# Shaping a nanobody against PaREP6

The target is PaREP6, a protein from the TACK group of archaea. The sequence used may be one domain of it.

Target sequence: MSDILRELEEREKEVVEMRRQNADWNYINRLPPRVKAAVILFIEKGDLRLSQKLSGLDLEDFIETLRKARVWIT

Starting nanobody (VHH): EVQLVESGGRLVRTGGSLRLSCAASGSTSSVDYMGWFRQAPGKEREVVALIKLASGSTWHADFVKGRFTISRDNAKNTVYLQMNSLKPEDTAVYYCAALILDTDFDYWGQGTQVTVSS

Predicted complex (target, then binder):
Amino acid sequence: MSDILRELEEREKEVVEMRRQNADWNYINRLPPRVKAAVILFIEKGDLRLSQKLSGLDLEDFIETLRKARVWIT
Amino acid sequence: EVQLVESGGRLVRTGGSLRLSCAASGSTSSVDYMGWFRQAPGKEREVVALIKLASGSTWHADFVKGRFTISRDNAKNTVYLQMNSLKPEDTAVYYCAALILDTDFDYWGQGTQVTVSS
């Protein structure tokens, strides 16, 4: 149980770092503050529903914002 | 059916510390995250910190990283926000929230005022 959880946590850290490195930070930094915070939350935690809820955008607009920021949802 | 009661907000000097508490009661089993938000006069409410109740995993906004820490008690019914190195920019009403991801409906406390003087 704990070995599986540790392996999943290590994979999560790798995915987070990939999202952070691939992201377009010039674009992200120009977003309205609420949306910017939500995009950064998604980069760090990968929780689409939480991040979309906090952004104040509907799902389609939030996904498009992530795409423009070069943040992959997969 | 979730009630949230914040406490601990007060006036503190720049560089000071403060600990906020949020007690949750009611039907809390469906709550996915608890967290802290803040709203300064004339500004939009902004997320400060979140904790996922199932795992205890935390997240902090960049503007508070290294200064604020969200945590919870062993019973998981109370969350805290430890606030260090306070700045005048941290002056706001701080709200506790209980977030349910399956709905657009969330629960909010009444808010507690934090004022940081120079």

The site is mostly helical. It sets the target's hydrophobic L41, L50 and L54 among charged E44, K45, R49 and K53, with D47 in a loop. Numbering is sequential along each chain and follows no antibody scheme.

The starting binder meets target D47 and L50 with CDR1, the L41/E44/K45 patch with CDR2, and R49, L50 and K53 with CDR3. All structures and binding effects here are computed, not measured. Each candidate changes the binder and is compared with the baseline, the best design so far.

## 1. T103→D/F105→Y

What happens when CDR3 gains an acid and a ring hydroxyl through T103→D/F105→Y?

Result: Predicted binding is much weaker. In the baseline, binder T103 hydrogen-bonds through its backbone to target K53, which F105 only grazes. An aspartate near a lysine sounds attractive, but the candidate cannot be placed reliably on the target. The loop may lose its shape, though either change could be responsible.

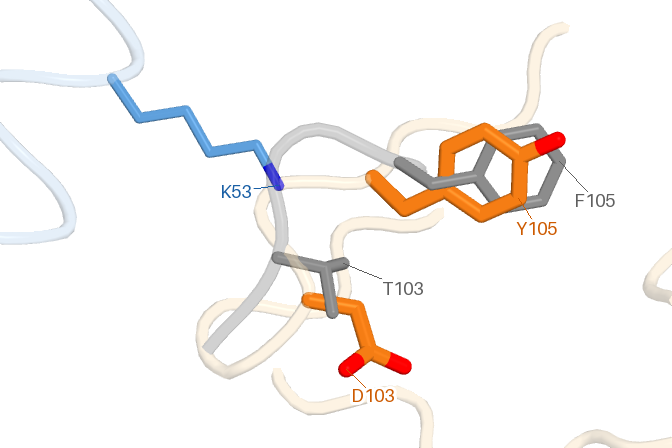
T103→D/F105→Y near target K53, with old side chains gray, new ones orange and the target's residues blue. The close-ups each come from a single predicted structure, whose polar contacts are dashed; only those that persist from model to model count as bonds in the text.

## 2. L99→P/F105→L

Can CDR3 take a proline and give up an aromatic ring, with L99→P/F105→L?

Result: The modelled interaction gets weaker. Binder L99 brushes target L50 and L54, and F105 brushes target K53, so little direct contact is at stake. With no dependable pose for the candidate, one can only suspect that proline's constrained backbone disturbs the loop.

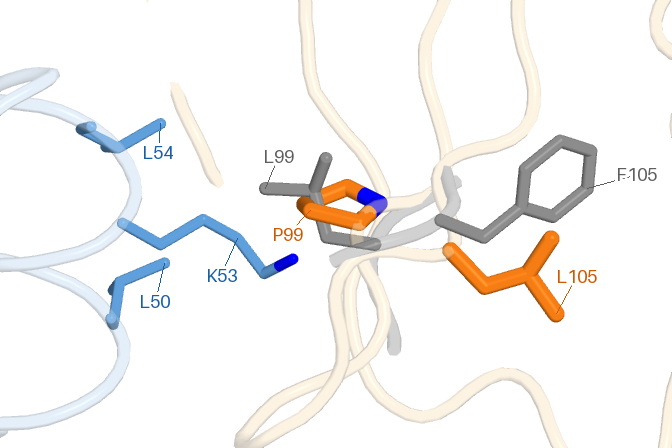
L99→P/F105→L overlaid on the earlier pose, with target L50, K53 and L54.

## 3. F105→Y/D106→Y

How do neighbouring tyrosines in CDR3, F105→Y/D106→Y, fare?

Result: This candidate is expected to be a stronger binder, and it becomes the baseline. Binder D106 had a salt bridge with target K53, whereas Y106 packs against that lysine and hydrogen-bonds to its backbone. Y105 adds a backbone hydrogen bond to K53, and binder L99 takes over from L101 in packing against it.

Lysine has a long hydrocarbon stem, and laying a ring against it may repay the lost charge pair, although neither change is tested alone. Since F105→Y is accepted here, suspicion in candidate 1 shifts toward T103→D.

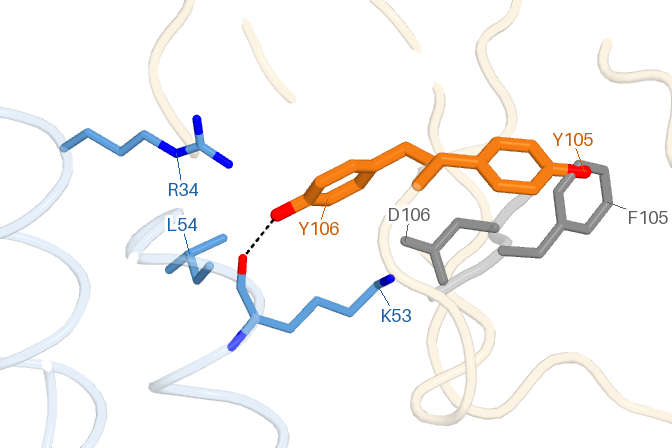
F105→Y/D106→Y with target R34, K53 and L54.

## 4. I100→P/T103→D

What does I100→P/T103→D do by putting a proline and an acid into CDR3?

Result: The pair is predicted to be very harmful. In the new baseline, binder I100 only skims target K53, while T103 keeps its backbone hydrogen bond to it. The candidate's placement is uncertain. T103→D is shared with candidate 1, but this comparison cannot separate it from the proline.

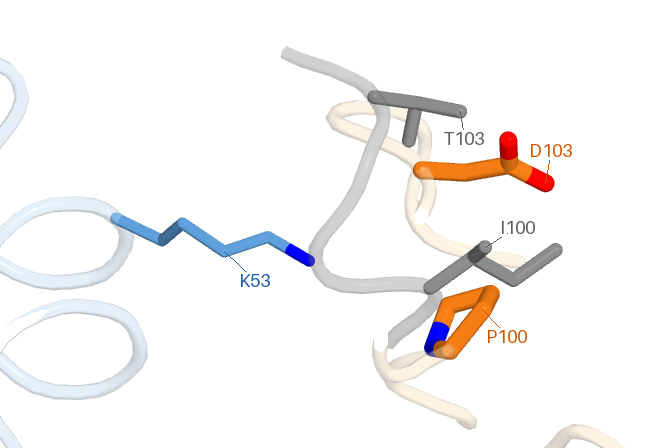
I100→P/T103→D beside target K53.

## 5. T58→M/Y105→F

Suppose CDR2 gains a methionine while CDR3 sheds a hydroxyl. What follows from T58→M/Y105→F?

Result: The modelled interaction gets far weaker, and no clear pose emerges. Binder T58 and Y105 make backbone hydrogen bonds to target K45 and K53, respectively. The replacements could in principle keep such bonds, so the contacts alone do not explain the loss.

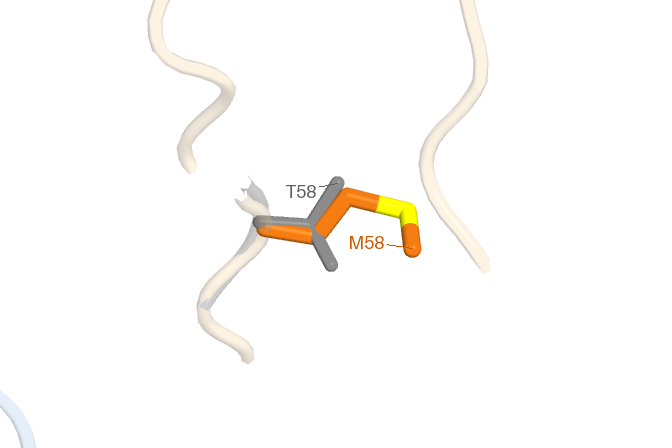
T58→M, with no target residue near enough to draw.

## 6. L101→F/Y105→K

Does CDR3 accommodate a ring in one place and a positive charge in another, as in L101→F/Y105→K?

Result: A much weaker binder is expected. Binder L101 rests against target R49 and L50 and makes a backbone hydrogen bond to R49, as Y105 does to target K53. The new contacts are uncertain, but phenylalanine may fit poorly in leucine's place, and lysine may be repelled by this basic patch.

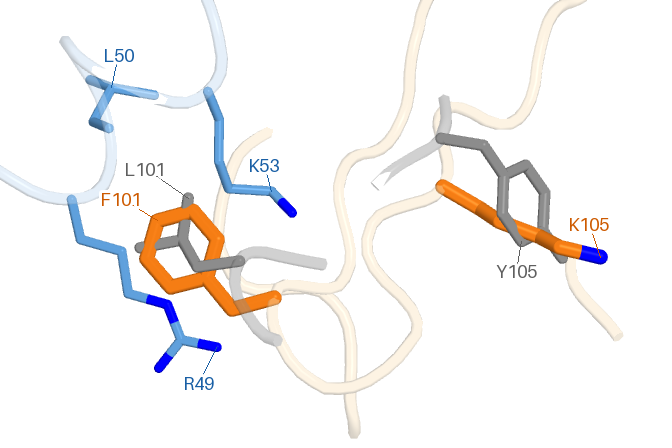
L101→F/Y105→K with target R49, L50 and K53.

## 7. I100→R/T103→D

What about adding opposite charges to CDR3 with I100→R/T103→D?

Result: Predicted binding is far weaker. The nanobody adopts a different pose, in which neither new residue keeps a steady contact with the target. Binder T103's backbone bond to target K53 is gone, as is I100's light touch. Arginine may be unwelcome near that lysine, and T103→D is again a suspect.

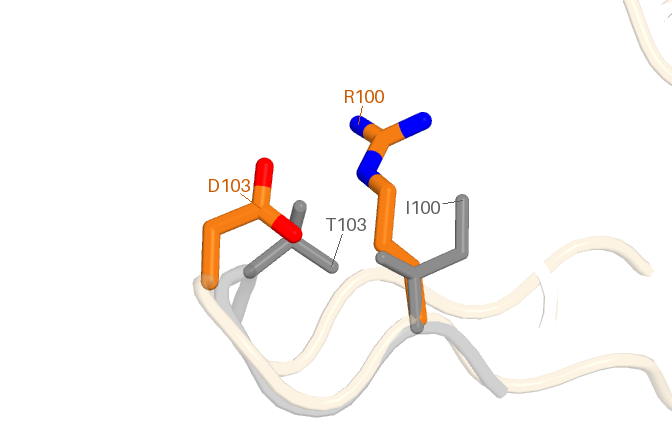
I100→R/T103→D, with the old binder overlaid on the new pose and no target residue near enough to draw.

## 8. I100→T/T103→D

How does the same aspartate do with a small, neutral partner, in I100→T/T103→D?

Result: This pair is also predicted to be very harmful. No trustworthy pose shows what becomes of the contacts from binder I100 and T103 to target K53. T103→D has now fared badly with several different partners, which suggests that threonine helps hold the loop in its bonding shape.

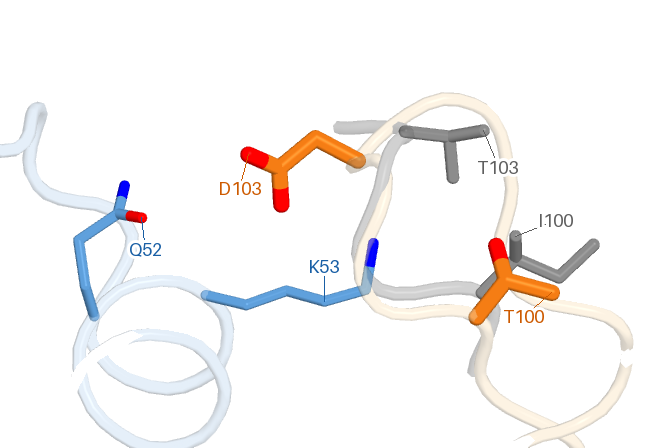
I100→T/T103→D with target Q52 and K53.

## 9. S57→W/W59→V

Can the tryptophan move along CDR2, through S57→W/W59→V?

Result: The modelled interaction becomes much weaker. Binder W59 lies across target L41, E44 and K45 and hydrogen-bonds to E44, while S57 hydrogen-bonds to K45. Valine offers neither the broad ring nor its NH donor, and tryptophan may crowd serine's place. Both explanations are inferences, since the candidate has no reliable pose.

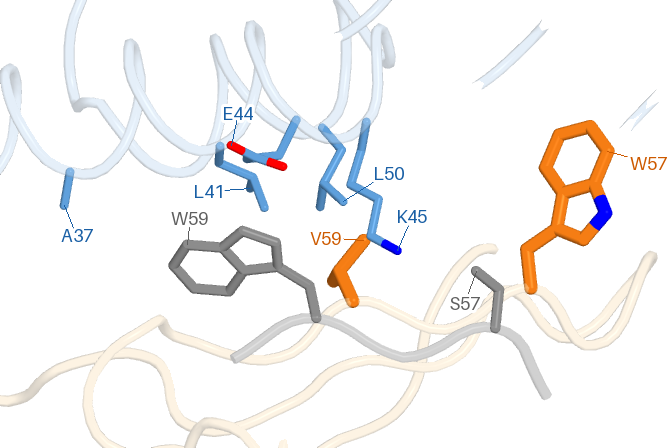
S57→W/W59→V with target A37, L41, E44, K45 and L50.

## 10. L99→F/I100→D

What comes of placing a ring and an acid early in CDR3, with L99→F/I100→D?

Result: The candidate is expected to be a far weaker binder. Binder L99 packs against target K53, and I100 lies just within its reach. Both replacements could in principle pair with lysine, yet no convincing complex forms in the model. The loop's fit may matter more than such pairings.

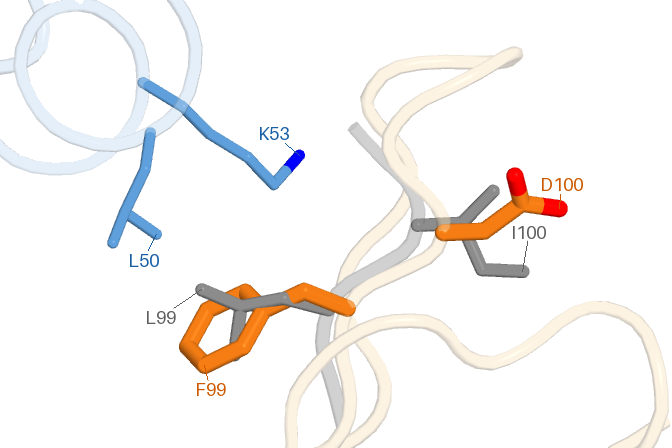
L99→F/I100→D overlaid on the earlier pose, with target L50 and K53.

## 11. W59→F/D104→T

How does W59→F/D104→T fare, with a smaller aromatic in CDR2 and one less acid in CDR3?

Result: Predicted binding is much weaker, and the pose is unresolved. Phenylalanine cannot reproduce binder W59's hydrogen bond to target E44, and it offers less surface to target L41 and K45. Binder D104 hardly meets target K53, but it could support the loop, so the blame may be shared.

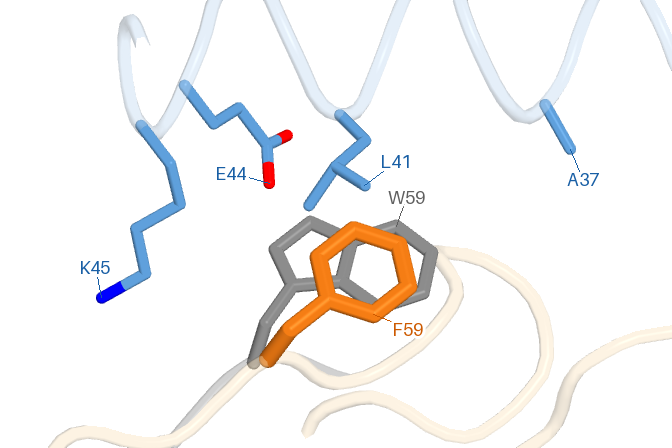
W59→F overlaid on the earlier pose, with target A37, L41, E44 and K45.

## 12. T58→W/W59→D

What if CDR2 carries its tryptophan one place earlier, followed by an acid, as in T58→W/W59→D?

Result: These changes are predicted to be very harmful. The baseline has binder T58's backbone bonded to target K45 and W59's ring against target L41 and E44. The candidate cannot be positioned with confidence, but aspartate would probably uncover the leucine and bring negative charge toward E44.

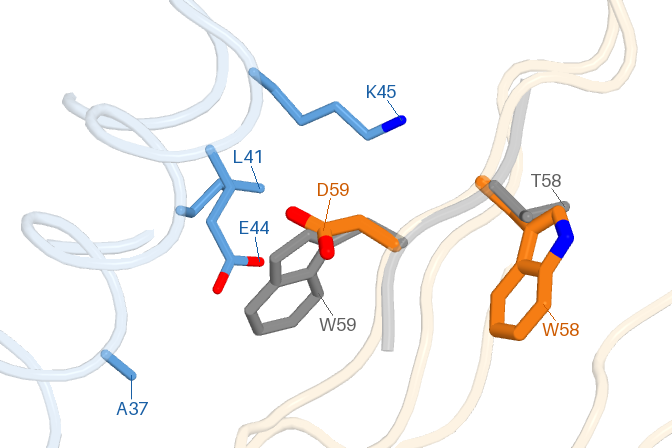
T58→W/W59→D overlaid on the earlier pose, with target A37, L41, E44 and K45.

## 13. L99→F/L101→S

Can one CDR3 leucine grow while another shrinks, through L99→F/L101→S?

Result: The modelled interaction weakens sharply, leaving no dependable pose. Binder L99 sits against target K53, and L101 against target R49 and L50. Small, polar serine would probably give up much of L101's packing, while phenylalanine at 99 may be too bulky, as it may have been in candidate 10.

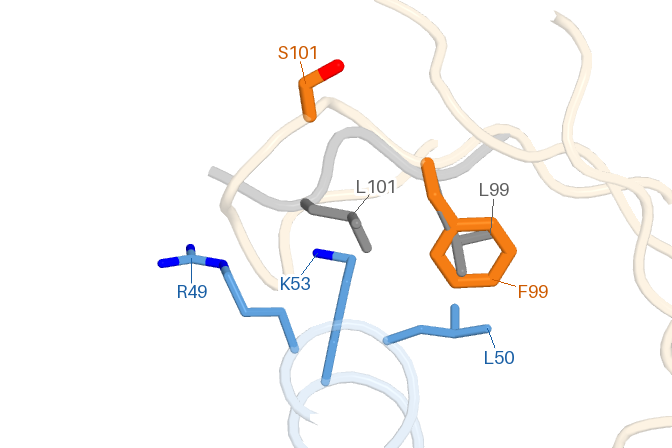
L99→F/L101→S overlaid on the earlier pose, with target R49, L50 and K53.

## 14. T58→A/I100→P

What happens with a smaller side chain in CDR2 and a proline in CDR3, T58→A/I100→P?

Result: Predicted binding is much stronger, and this candidate becomes the baseline. Binder A58 retains the backbone hydrogen bond to target K45, so that bond does not need threonine's side chain. P100 makes a backbone hydrogen bond to target K53, which I100 made in the starting design but lacked in the previous baseline.

Proline may hold the loop in a shape suited to that bond, though the credit cannot be divided between the changes. Its presence here also points to T103→D as the likelier problem in candidate 4.

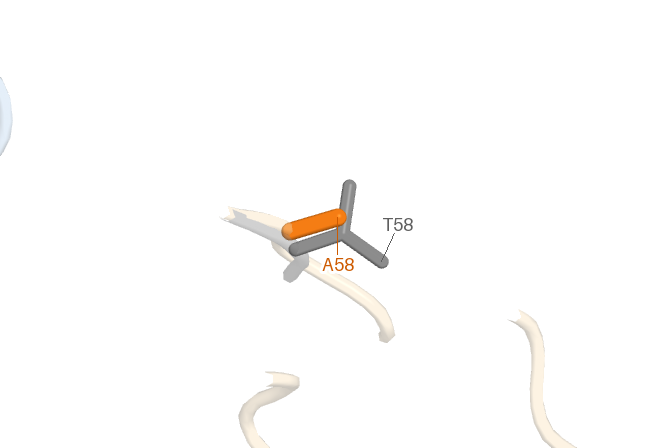
T58→A, with no target residue close enough to show.

## 15. Y33→R/L99→I

How does an arginine in CDR1 combine with a leucine isomer in CDR3, in Y33→R/L99→I?

Result: A far weaker binder is expected. Binder Y33 hydrogen-bonds to target D47 and packs against target L50, while L99 leans on target K53. Arginine might pair with D47, but no credible pose supports this. It may replace tyrosine's ring poorly, and isoleucine's earlier branch may disturb CDR3.

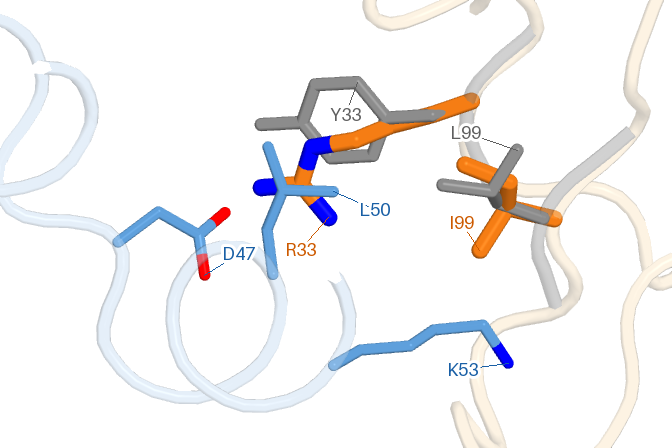
Y33→R/L99→I overlaid on the earlier pose, with target D47, L50 and K53.

## 16. L99→N/L101→I

Is it enough to keep side chains of similar size in CDR3, as L99→N/L101→I does?

Result: Predicted binding is much weaker, with the placement again uncertain. Asparagine puts a polar amide where binder L99 meets target K53, and isoleucine reshapes the side chain that L101 presents to target R49 and L50. Polarity, branching or both may matter beyond size.

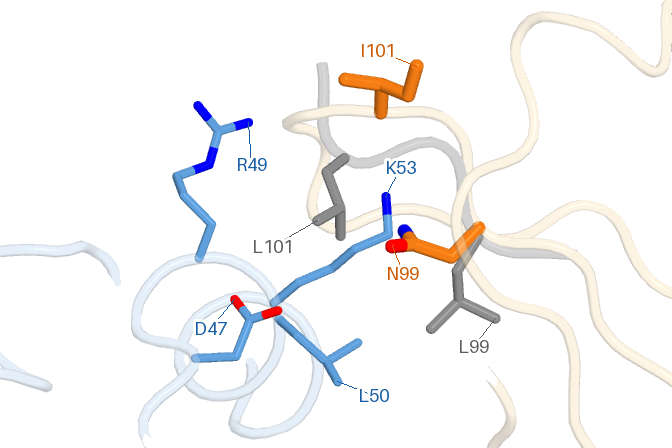
L99→N/L101→I overlaid on the earlier pose, with target D47, R49, L50 and K53.

## The resulting design

The best design overall is candidate 14, which carries T58→A/I100→P/F105→Y/D106→Y. Its interface is modelled with confidence, and its predicted binding is much stronger than that of the starting nanobody.

Final sequence: EVQLVESGGRLVRTGGSLRLSCAASGSTSSVDYMGWFRQAPGKEREVVALIKLASGSAWHADFVKGRFTISRDNAKNTVYLQMNSLKPEDTAVYYCAALPLDTDYYYWGQGTQVTVSS

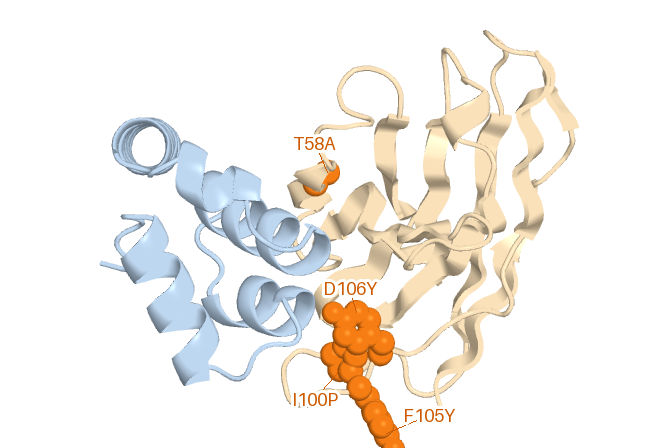
The whole final complex, with the target pale blue, the binder pale orange and the side chains that differ from the start as orange spheres.

## What does PaREP6 want from a binder?

The predictions favor a CDR3 that surrounds target K53, with backbone hydrogen bonds from binder P100, T103 and Y105 and packing from L99 and Y106. Binder L101 covers neighbouring target R49 and L50.

They also favor aromatics that both pack and hydrogen-bond: binder Y33 at target D47 and L50, and binder W59 at target L41, E44 and K45. Small residues at binder 57 and 58 hydrogen-bond to target K45. Other contacts are present but untested: binder F37 and V47 against target L54, binder L50 against target L50, and binder K65 in a salt bridge with target E44, which also has the like-charged binder D62 nearby.

The predictions argue against aspartate at binder 103, bulky residues at 58, and the tested replacements of Y33, W59, L99 and L101. Because every change came in a pair, these remain inferences. Overall, they favor close packing and a well-placed backbone over simply adding opposite charges to this charged surface.